# Shaping a nanobody against a Winogradskyella protein

The target is a DUF3298 and DUF4163 domain-containing protein from Winogradskyella. The site lies mostly on its strands, where acidic side chains sit beside hydrophobic and aromatic patches.

Target sequence: MQFETTSLDKDFEADISITYDSTLGKDELSKTINTNIEKAILQNVSSNENAEHLKDVANAFNKEYLDFKTQFEEAAEPKWELHIETEKTYQSEDVITIAISTYEFKGGAHGNDAISFLNLNAKTGQTFEFKDSIKDIEAFKSVAKAHFIKSLEAEYKNGKMEDFFFGKQFQLAENIGYTEDGIVLLYNIYEIASYDRGYTEFVIPFAELDGVLILN

Starting nanobody: QVQLVESGGGLVQAGGSLRLSCAASGFTSISNLMGWYRQAPGKEREFVAAISWSGGSTYYADSVKGRFTISRDNAKNTVYLQMNSLKPEDTAVYYCAVNKYRFQLDNEEYAYWGQGTQVTVSS

This is the structural model for those sequences.
């Protein structure tokens, strides 16, 4: 199954770019996959919850910027920004994973940068929650915690788990998906640490998950 | 700890080509971009190019579009910058970087840096 990219980046006053993956096929499986990719992207944008298409999101963001610029001309610099990109991180006979990256800036100290994973059943085109692909949840949690600790040691001197989760216990990331190297757990900015820490991300090799996952 | 090691710099005549390499250790991730910045003497460091983890998204400064190509080899954890049609104004120290955020490429506070490699383009 082959993928291509589609872009929306013209005829806007705000700095808008939306670049996303779609499959090339014309069959029902391909249509279902493409519909679910667009729906997932729409769920990751903060405005216009009723939008049915990405063009509507871009147009609404641009209109909001123009209305703001008309009313508060000096405060309309720098331009507002909306950037959305997808990246296929995994494809097998059973699973497709798409990473969805979003950035929204409406002034202030910084924009809002976020990443989510869309997991698709490659045979049906339907979305699934990663937790539903786990056969042995306790084994998965145990391996994930061990890898979280290892990733801290590799990235940060004297990094400790107690410095994360705002004093709470270890928790699985809200965003989990597949890559060629294994299962990625990705904690968004603010999810388990302050803005300056940024994202927290690590990969569990498939070899360490034998008998733990239903799909791969 | 993340370490970035650049190589491939040198002296080249205008119109020539160079290929820079950046080997990363201790870190590669979907949440970051890897890329290149450059700094000429007496100027601020500027963005050159960046690439996503999969290689599916690439970003270029306007001044290098069509002349420079960024690529990566995840098996080697290495990013490459192929520089063609080099001009004297491309003379700079080139720094490999890992950006903490995908869309804030111009903010130097949001990157981990290599030590740099000198590129000199003679007339």
């Amino acid at each position: 199954m082959q993928f291509e990219t589609t872009s929306l980046d013209k005829d806007f006053e705000a700095d808008i770019s939306i670049t996303y993956d779609s499959t090339l096929g014309k069959d029902e499986l391909s249509k279902t996959i493409n519909t679910n990719i667009e729906k997932a992207i729409l769920q990751n944008v903060s405005s216009n919850e009723n939008a049915e298409h990405l063009k509507d999101v871009a147009n609404a963001f641009n209109k909001e910027y123009l209305d703001f610029k008309t009313q508060f001309e000096e405060a309309a610099e720098p331009k507002w920004e909306l950037h959305i990109e997808t990246e296929k991180t995994y494809q097998s006979e059973d699973v497709i994973t798409i990473a969805i990256s979003t950035y929204e800036f409406k002034g202030g100290a910084h924009g809002n940068d976020a990443i989510s994973f869309l997991n698709l059943n490659a045979k049906t085109g339907q979305t699934f929650e990663f937790k539903d692909s786990i056969k042995d949840i306790e084994a998965f949690k145990s391996v994930a915690k061990a890898h979280f600790i290892k990733s801290l040691e590799a990235e940060y001197k004297n990094g400790k788990m107690e410095d994360f989760f705002f004093g709470k216990q270890f928790q699985l990331a809200e965003n989990i998906g597949y890559t060629e190297d294994g299962i990625v757990l990705l904690y968004n900015i603010y999810e388990i640490a302050s803005y300056d820490r940024g994202y927290t991300e690590f990969v569990i090799p498939f070899a360490e998950l034998d008998g733990v996952l239903i799909l791969n | 700890q993340v370490q970035l090691v650049e190589s491939g710099g040198g002296l080249v005549q205008a119109g020539g080509s160079l290929r820079l390499s950046c080997a990363a250790s201790g870190f590669t991730s979907i949440s970051n971009l890897m890329g290149w910045y450059r700094q000429a003497p007496g100027k601020e460091r500027e963005f050159v190019a960046a690439i996503s983890w999969s290689g599916g998204s690439t970003y270029y400064a306007d001044s290098v579009k069509g002349r420079f190509t960024i690529s990566r080899d995840n098996a080697k954890n290495t990013v490459y910058l192929q520089m063609n049609s080099l001009k004297p104004e491309d003379t700079a120290v080139y720094y490999c970087a890992v950006n903490k955020y995908r869309f804030q490429l111009d903010n130097e506070e949001y990157a981990y840096w290599g030590q740099g490699t000198q590129v000199t383009v003679s007339s």

Residues are numbered sequentially along each chain, not by an antibody scheme. All structures and binding outcomes here are predictions, with no affinity measurements behind them. Each design modifies the best so far, called the incumbent.

## 1. Tyr101Val + Tyr110Val

In CDR3, Tyr101 lies against target Asp113, Ile189, Tyr195 and Gly198, and Tyr110 against target Tyr195. What happens when both become valine?

Predicted binding is essentially unchanged, and the starting design stays. Val101 touches only target Asp113, and Val110 has no stable partner, suggesting that both rings are dispensable.

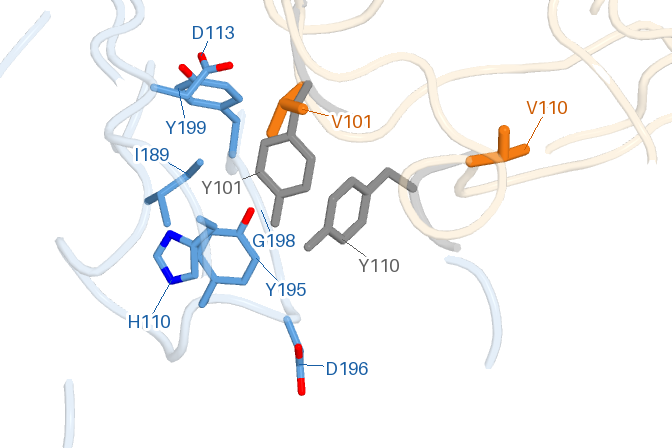
Tyr101Val + Tyr110Val near target Asp113 and Tyr195, with old side chains gray, new ones orange and target residues blue. Each close-up shows one of several predicted models, with close polar atoms joined by dashes; the text follows the consensus of the predictions, so the two can differ.

## 2. Ser54Thr + Glu108Thr

CDR2's Ser54 hydrogen-bonds to target Glu87 through backbone and side chain, while CDR3's Glu108 makes no lasting contact. How do threonines fare?

The design ranks higher and becomes the incumbent. Thr54 keeps only the side-chain bond, binder Ser57 gains one to target Glu87, and Thr108 stays unengaged. Shedding negative charge may help against this acidic site, but neither mutation is isolated.

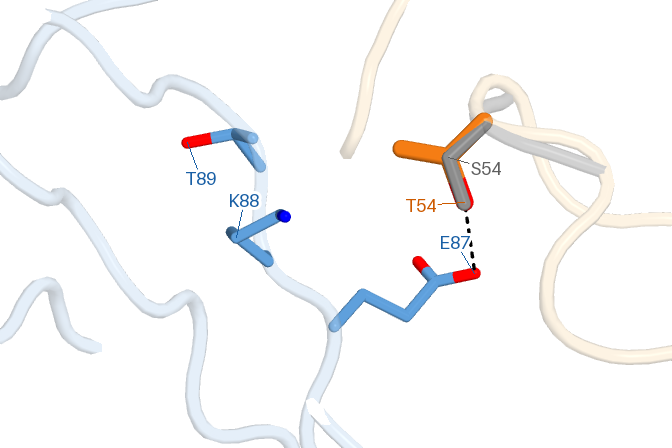
Ser54Thr beside target Glu87, Lys88 and Thr89.

## 3. Thr54Ser + Gln104Asn

Thr54 bonds to target Glu87, and CDR3's Gln104 reaches target Tyr103 and Tyr195. What follows from trimming both?

Predicted binding is reduced. Ser54 recovers its backbone bond, but Asn104 loses both tyrosines. The shorter amide probably falls short, though the reversion may also contribute.

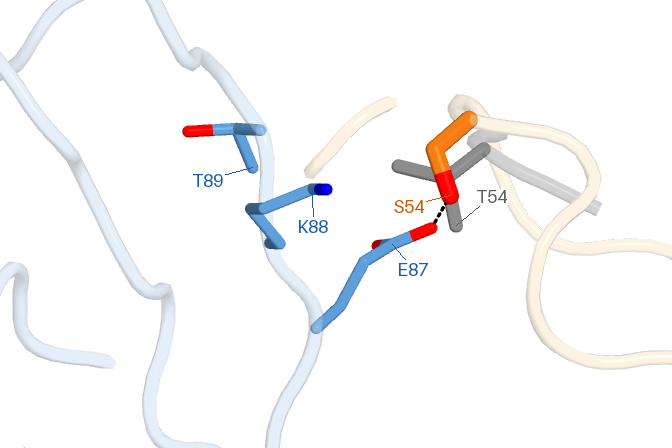
Thr54Ser beside target Glu87, Lys88 and Thr89.

## 4. Ser29Gly + Ser57Tyr

CDR1's Ser29 hydrogen-bonds to target Glu201, and CDR2's Ser57 to target Glu85 and Glu87. What if one shrinks and the other grows?

This design comes out ahead in the prediction, and both mutations carry forward. Tyr57 covers target Thr19, Glu85, Thr86 and Glu87, bonding to the threonines' backbones. Gly29 only grazes target Glu201, while binder Phe27 settles against target Glu201 and Phe202. Either ring's new packing could explain the gain.

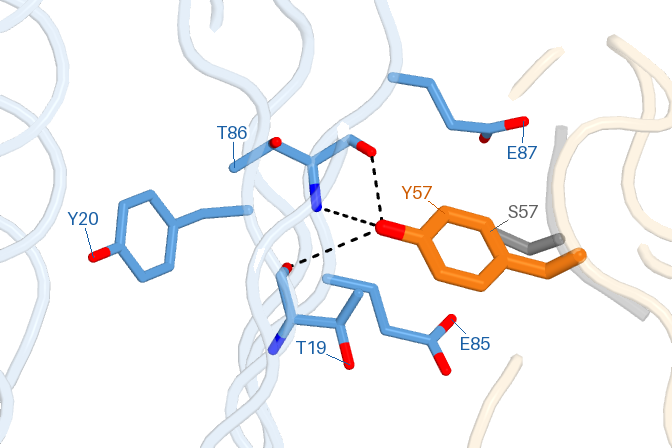
Ser57Tyr with target Thr19, Glu85, Thr86 and Glu87.

## 5. Ser52Arg + Tyr57Arg

CDR2's Ser52 hydrogen-bonds to target Glu87, within the patch Tyr57 covers. How does this acidic surface receive two arginines?

The design ranks lower, although both form salt bridges with target Glu85. Their predecessors' contacts with target Glu87 disappear, and binder Phe27 loses packing. Arginine may be too bulky at 52, despite its complementary charge.

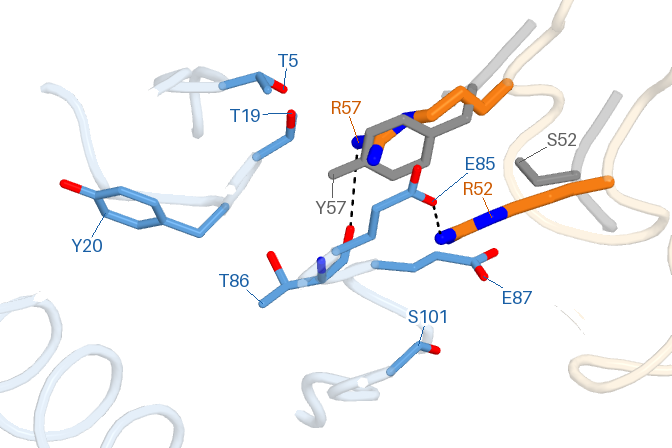
Ser52Arg + Tyr57Arg near target Thr19, Glu85 and Glu87.

## 6. Gly55Asn + Tyr101Glu

CDR2's Gly55 brushes target Glu87, and Tyr101 spans target Asp113 to Tyr195. What do an amide and an acid do here?

Predicted binding is sharply reduced. Asn55 rests on target Glu87, and Glu101 contacts only target Tyr195. Since design 1 tolerates losing the ring, repulsion from target Asp113 is a plausible cause, though losing glycine's flexibility could also matter.

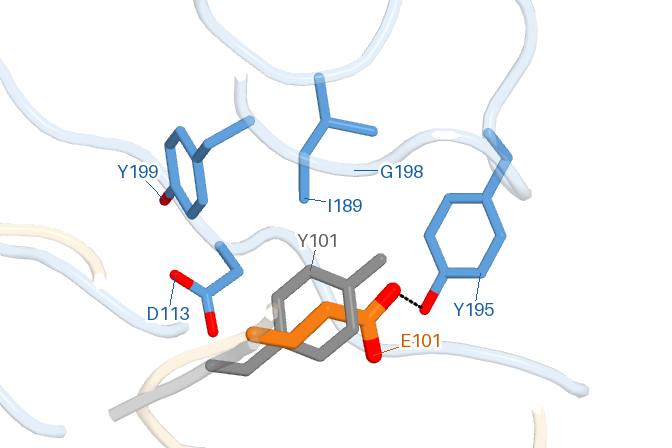
Tyr101Glu among target Asp113, Ile189 and Tyr195.

## 7. Ile30Phe + Gly56Ser

CDR1's Ile30 nestles against target Thr89 and Phe117, while CDR2's Gly56 hardly reaches target Glu87. What does enlarging both do?

The design comes out behind in the prediction. Phe30 adds packing with target Thr179, Val184 and Glu201, Ser56 remains peripheral, and binder Arg102 loses its hydrogen bond to target Ser101. These contacts do not clearly explain the decline.

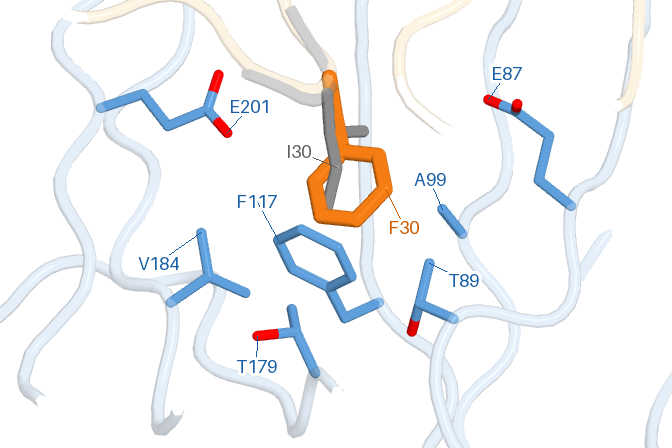
Ile30Phe among target Thr89, Phe117, Thr179 and Val184.

## 8. Phe27Leu + Arg102Asp

CDR1's Phe27 lies along target Glu201, Phe202 and Val203. CDR3's Arg102 forms salt bridges with target Glu85 and Glu87. What comes of a smaller hydrophobe and a reversed charge?

The design ranks far lower, and no reliable binding arrangement emerges. Placing aspartate against glutamates is the likeliest cause, although Leu27 is not tested separately.

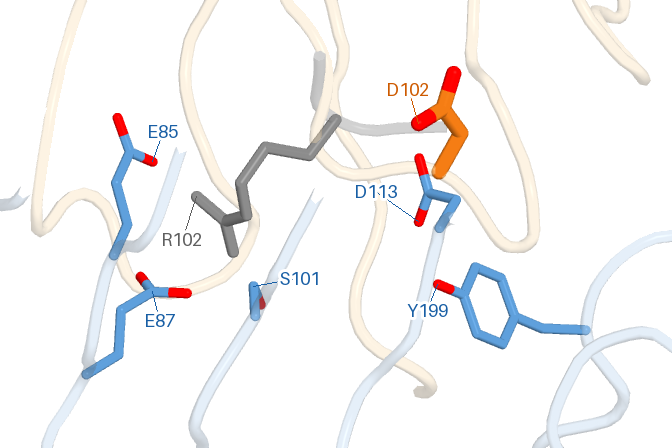
Arg102Asp near target Glu85 and Glu87, with the variant laid onto the incumbent's pose.

## 9. Tyr59Val + Lys100Arg

CDR2's Tyr59 hydrogen-bonds to target Glu85, and CDR3's Lys100 to the backbone of target Asp196. How do valine and arginine compare?

Predicted binding is greatly reduced, and the nanobody shifts. Val59 loses contact, while Arg100 pairs with target Glu155 and binder Glu109 approaches the like-charged target Asp196. Both the lost anchor and the new repulsion may contribute.

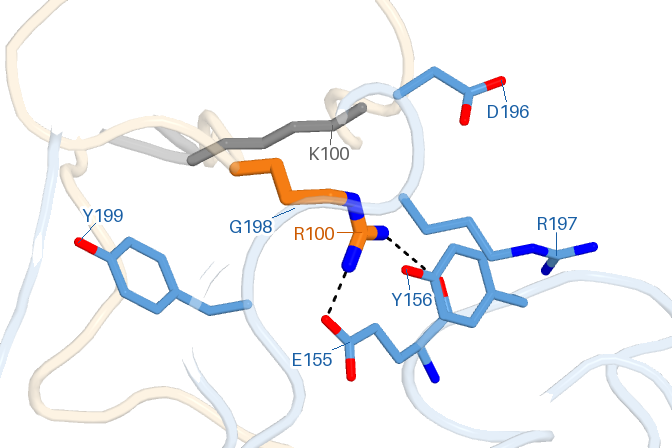
Lys100Arg near target Glu155, Tyr156 and Asp196.

## 10. Tyr57Arg + Tyr101Gly

Tyr57 covers target Thr19 and Glu85 through Glu87, while Tyr101 sits by target Asp113 and Tyr195. What happens without these rings?

The design ranks about level, so the incumbent stays. Arg57 forms salt bridges with target Asp21 and Glu85, perhaps offsetting lost packing. Gly101 has no persistent contact, again suggesting that this position needs no ring.

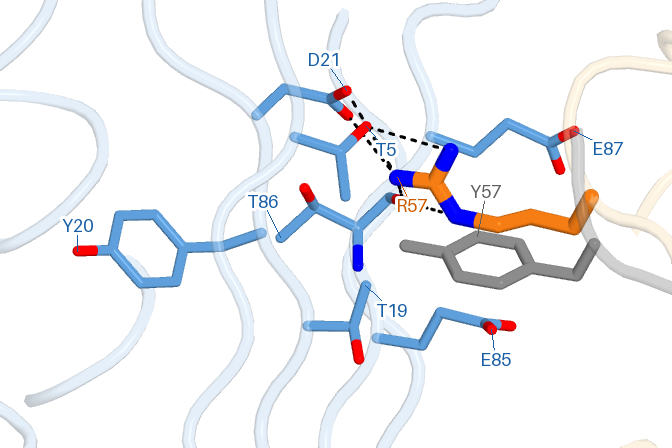
Tyr57Arg with target Thr5, Asp21, Glu85 and Thr86.

## 11. Thr54Ser + Tyr57Arg

Thr54 and Tyr57 both touch target Glu87. What if arginine at 57 comes with serine at 54?

Predicted binding is about unchanged, and neither mutation is kept. Ser54 regains its backbone bond to target Glu87, and Arg57 pairs with target Asp21. Arginine thus seems acceptable at 57, pointing to Ser52Arg as the liability in design 5.

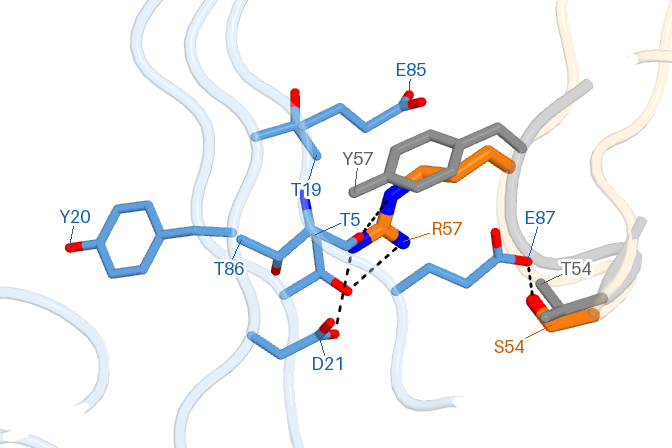
Thr54Ser + Tyr57Arg near target Thr19, Asp21 and Glu87.

## 12. Ile30His + Arg102Ile

Ile30 meets target Thr89 and Phe117, and Arg102 bridges target Glu85 and Glu87. What if the first turns polar and the second hydrophobic?

The design falls far behind in the prediction and docks differently. His30's backbone bonds to target Glu85, while Ile102 lies along target Glu85 through Glu87 without salt bridges. Both original patches probably lose their chemical match.

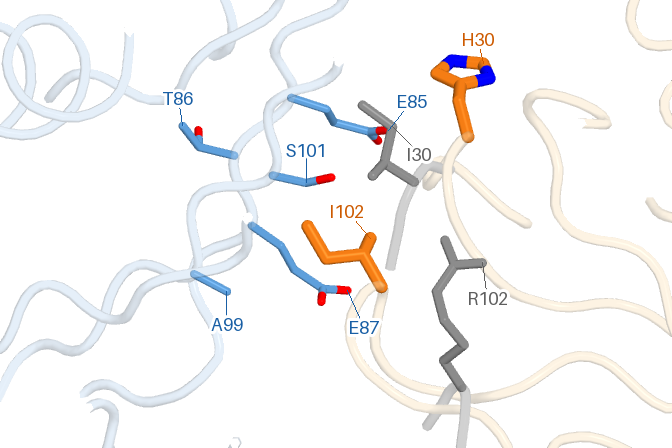
Ile30His + Arg102Ile near target Glu85 and Glu87, with the old binder laid onto the new pose.

## 13. Ile30Asp + Tyr57Ser

Ile30 leans on target Thr89 and Phe117, and Tyr57 on the patch around target Thr86. How do small polar replacements fare?

Predicted binding is much reduced, and the nanobody cannot be placed with confidence. Earlier designs dock with Ser57, so suspicion falls mainly on Asp30, which would put an acid into a hydrophobic patch near target Glu201.

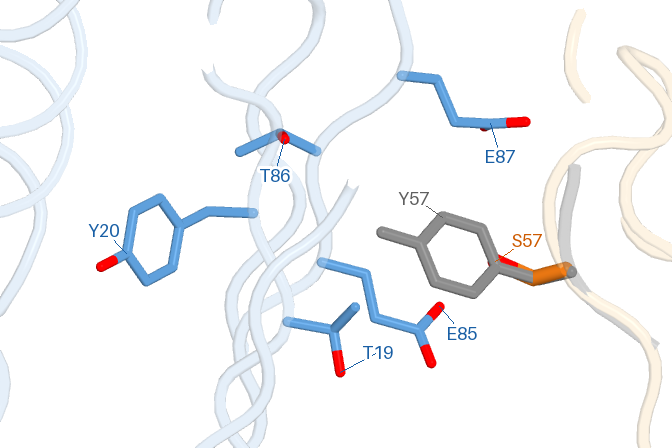
Tyr57Ser near target Thr19 and Thr86, with the variant laid onto the incumbent's pose.

## 14. Ser52His + Phe103Leu

Ser52 bonds to target Glu87, while CDR3's Phe103 lies across target His83, Glu85, Ser101, Thr102 and Tyr103. What do histidine and leucine change?

The design ranks far lower and adopts another pose, with His52 at target Tyr199 and Leu103 at target Tyr156 and Glu201. Crowding at 52, loss of the flat ring at 103, or both may be responsible.

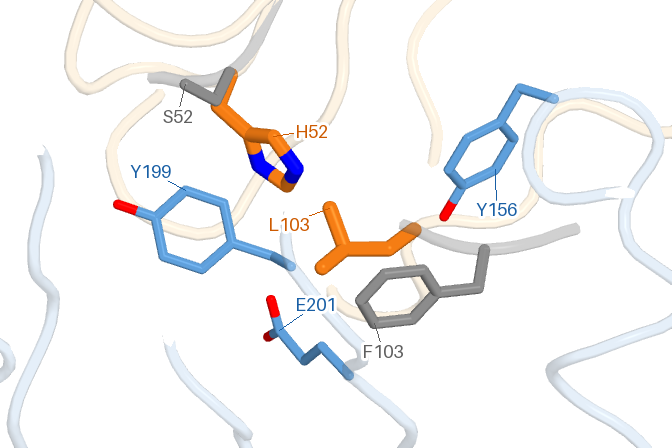
Ser52His + Phe103Leu near target Tyr156, Tyr199 and Glu201, with the old binder laid onto the new pose.

## 15. Tyr59Phe + Phe103Ile

Tyr59 hydrogen-bonds to target Glu85, which Phe103 also touches. What follows from removing the former's hydroxyl and the latter's ring?

Predicted binding is reduced. Phe59 scarcely meets target Glu85, and Ile103 loses that contact while keeping its other packing. A looser hold on this glutamate is a plausible reason.

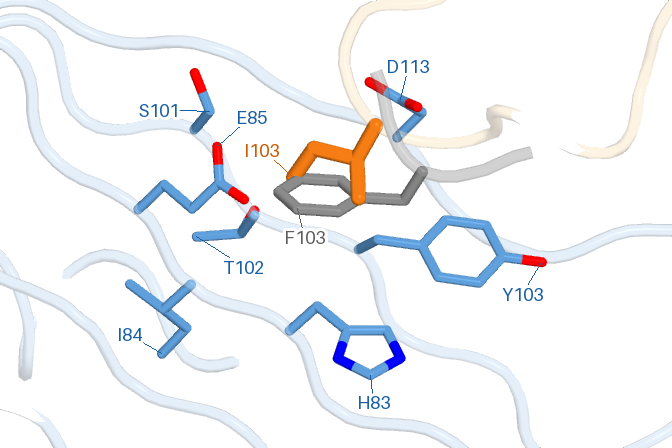
Phe103Ile among target His83, Glu85, Tyr103 and Asp113.

## 16. Asn99Ile + Tyr101Ser

CDR3's Asn99 has no regular target partner, while Tyr101 contacts target Asp113, Ile189, Tyr195 and Gly198. How do isoleucine and serine perform?

Predicted binding is improved, making this the incumbent. Binder Ser101 hydrogen-bonds to target Asp113, and binder Gln104 gains a hydrogen bond to target Tyr103. A small hydroxyl plausibly suits the nearby acid, though Ile99, still without a steady contact, might help by shaping the loop.

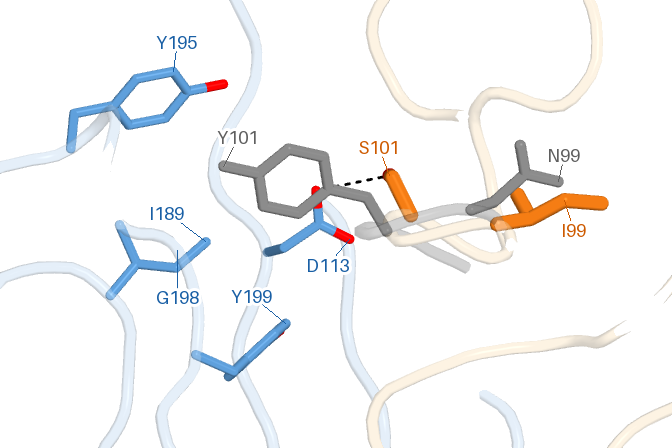
Asn99Ile + Tyr101Ser with target Asp113, Ile189 and Tyr195.

## What this target wants

Design 16 is the best overall and ranks far higher than the start. It carries Ser29Gly + Ser54Thr + Ser57Tyr + Asn99Ile + Tyr101Ser + Glu108Thr.

Final sequence: QVQLVESGGGLVQAGGSLRLSCAASGFTGISNLMGWYRQAPGKEREFVAAISWTGGYTYYADSVKGRFTISRDNAKNTVYLQMNSLKPEDTAVYYCAVIKSRFQLDNTEYAYWGQGTQVTVSS

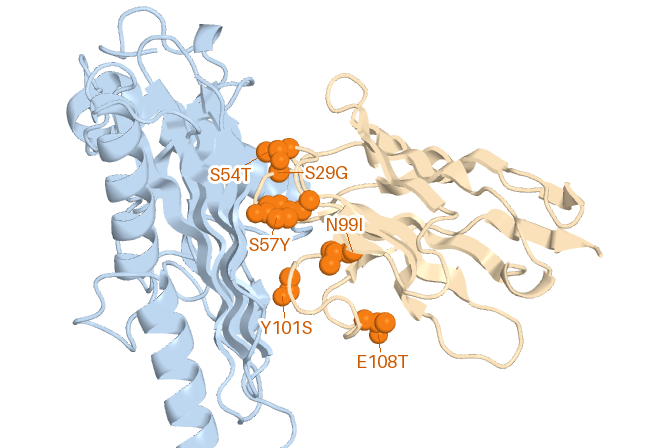
The final complex, with the target pale blue, the binder pale orange and side chains that differ from the start as orange spheres.

The predictions favor surrounding target Glu85 and Glu87 with a positive charge and hydroxyls: binder Arg102, a small Ser52, threonine or serine at 54, and Tyr59. At binder position 57, tyrosine supplies broad packing, and arginine appears comparable.

On either side, they favor well-fitted hydrophobes: binder Ile30 against target Phe117 and Val184, binder Phe27 along target Phe202, and binder Phe103 across target His83 and Tyr103. Binder position 101 can be small and neutral, while 104 seems to benefit from glutamine's reach.

Because mutations come in pairs, these individual preferences remain inferences. The predictions disfavor designs with acids at binder positions 30, 101 or 102, bulk at 52, a ring at 30, or an aliphatic replacement at 103, even when new contacts appear.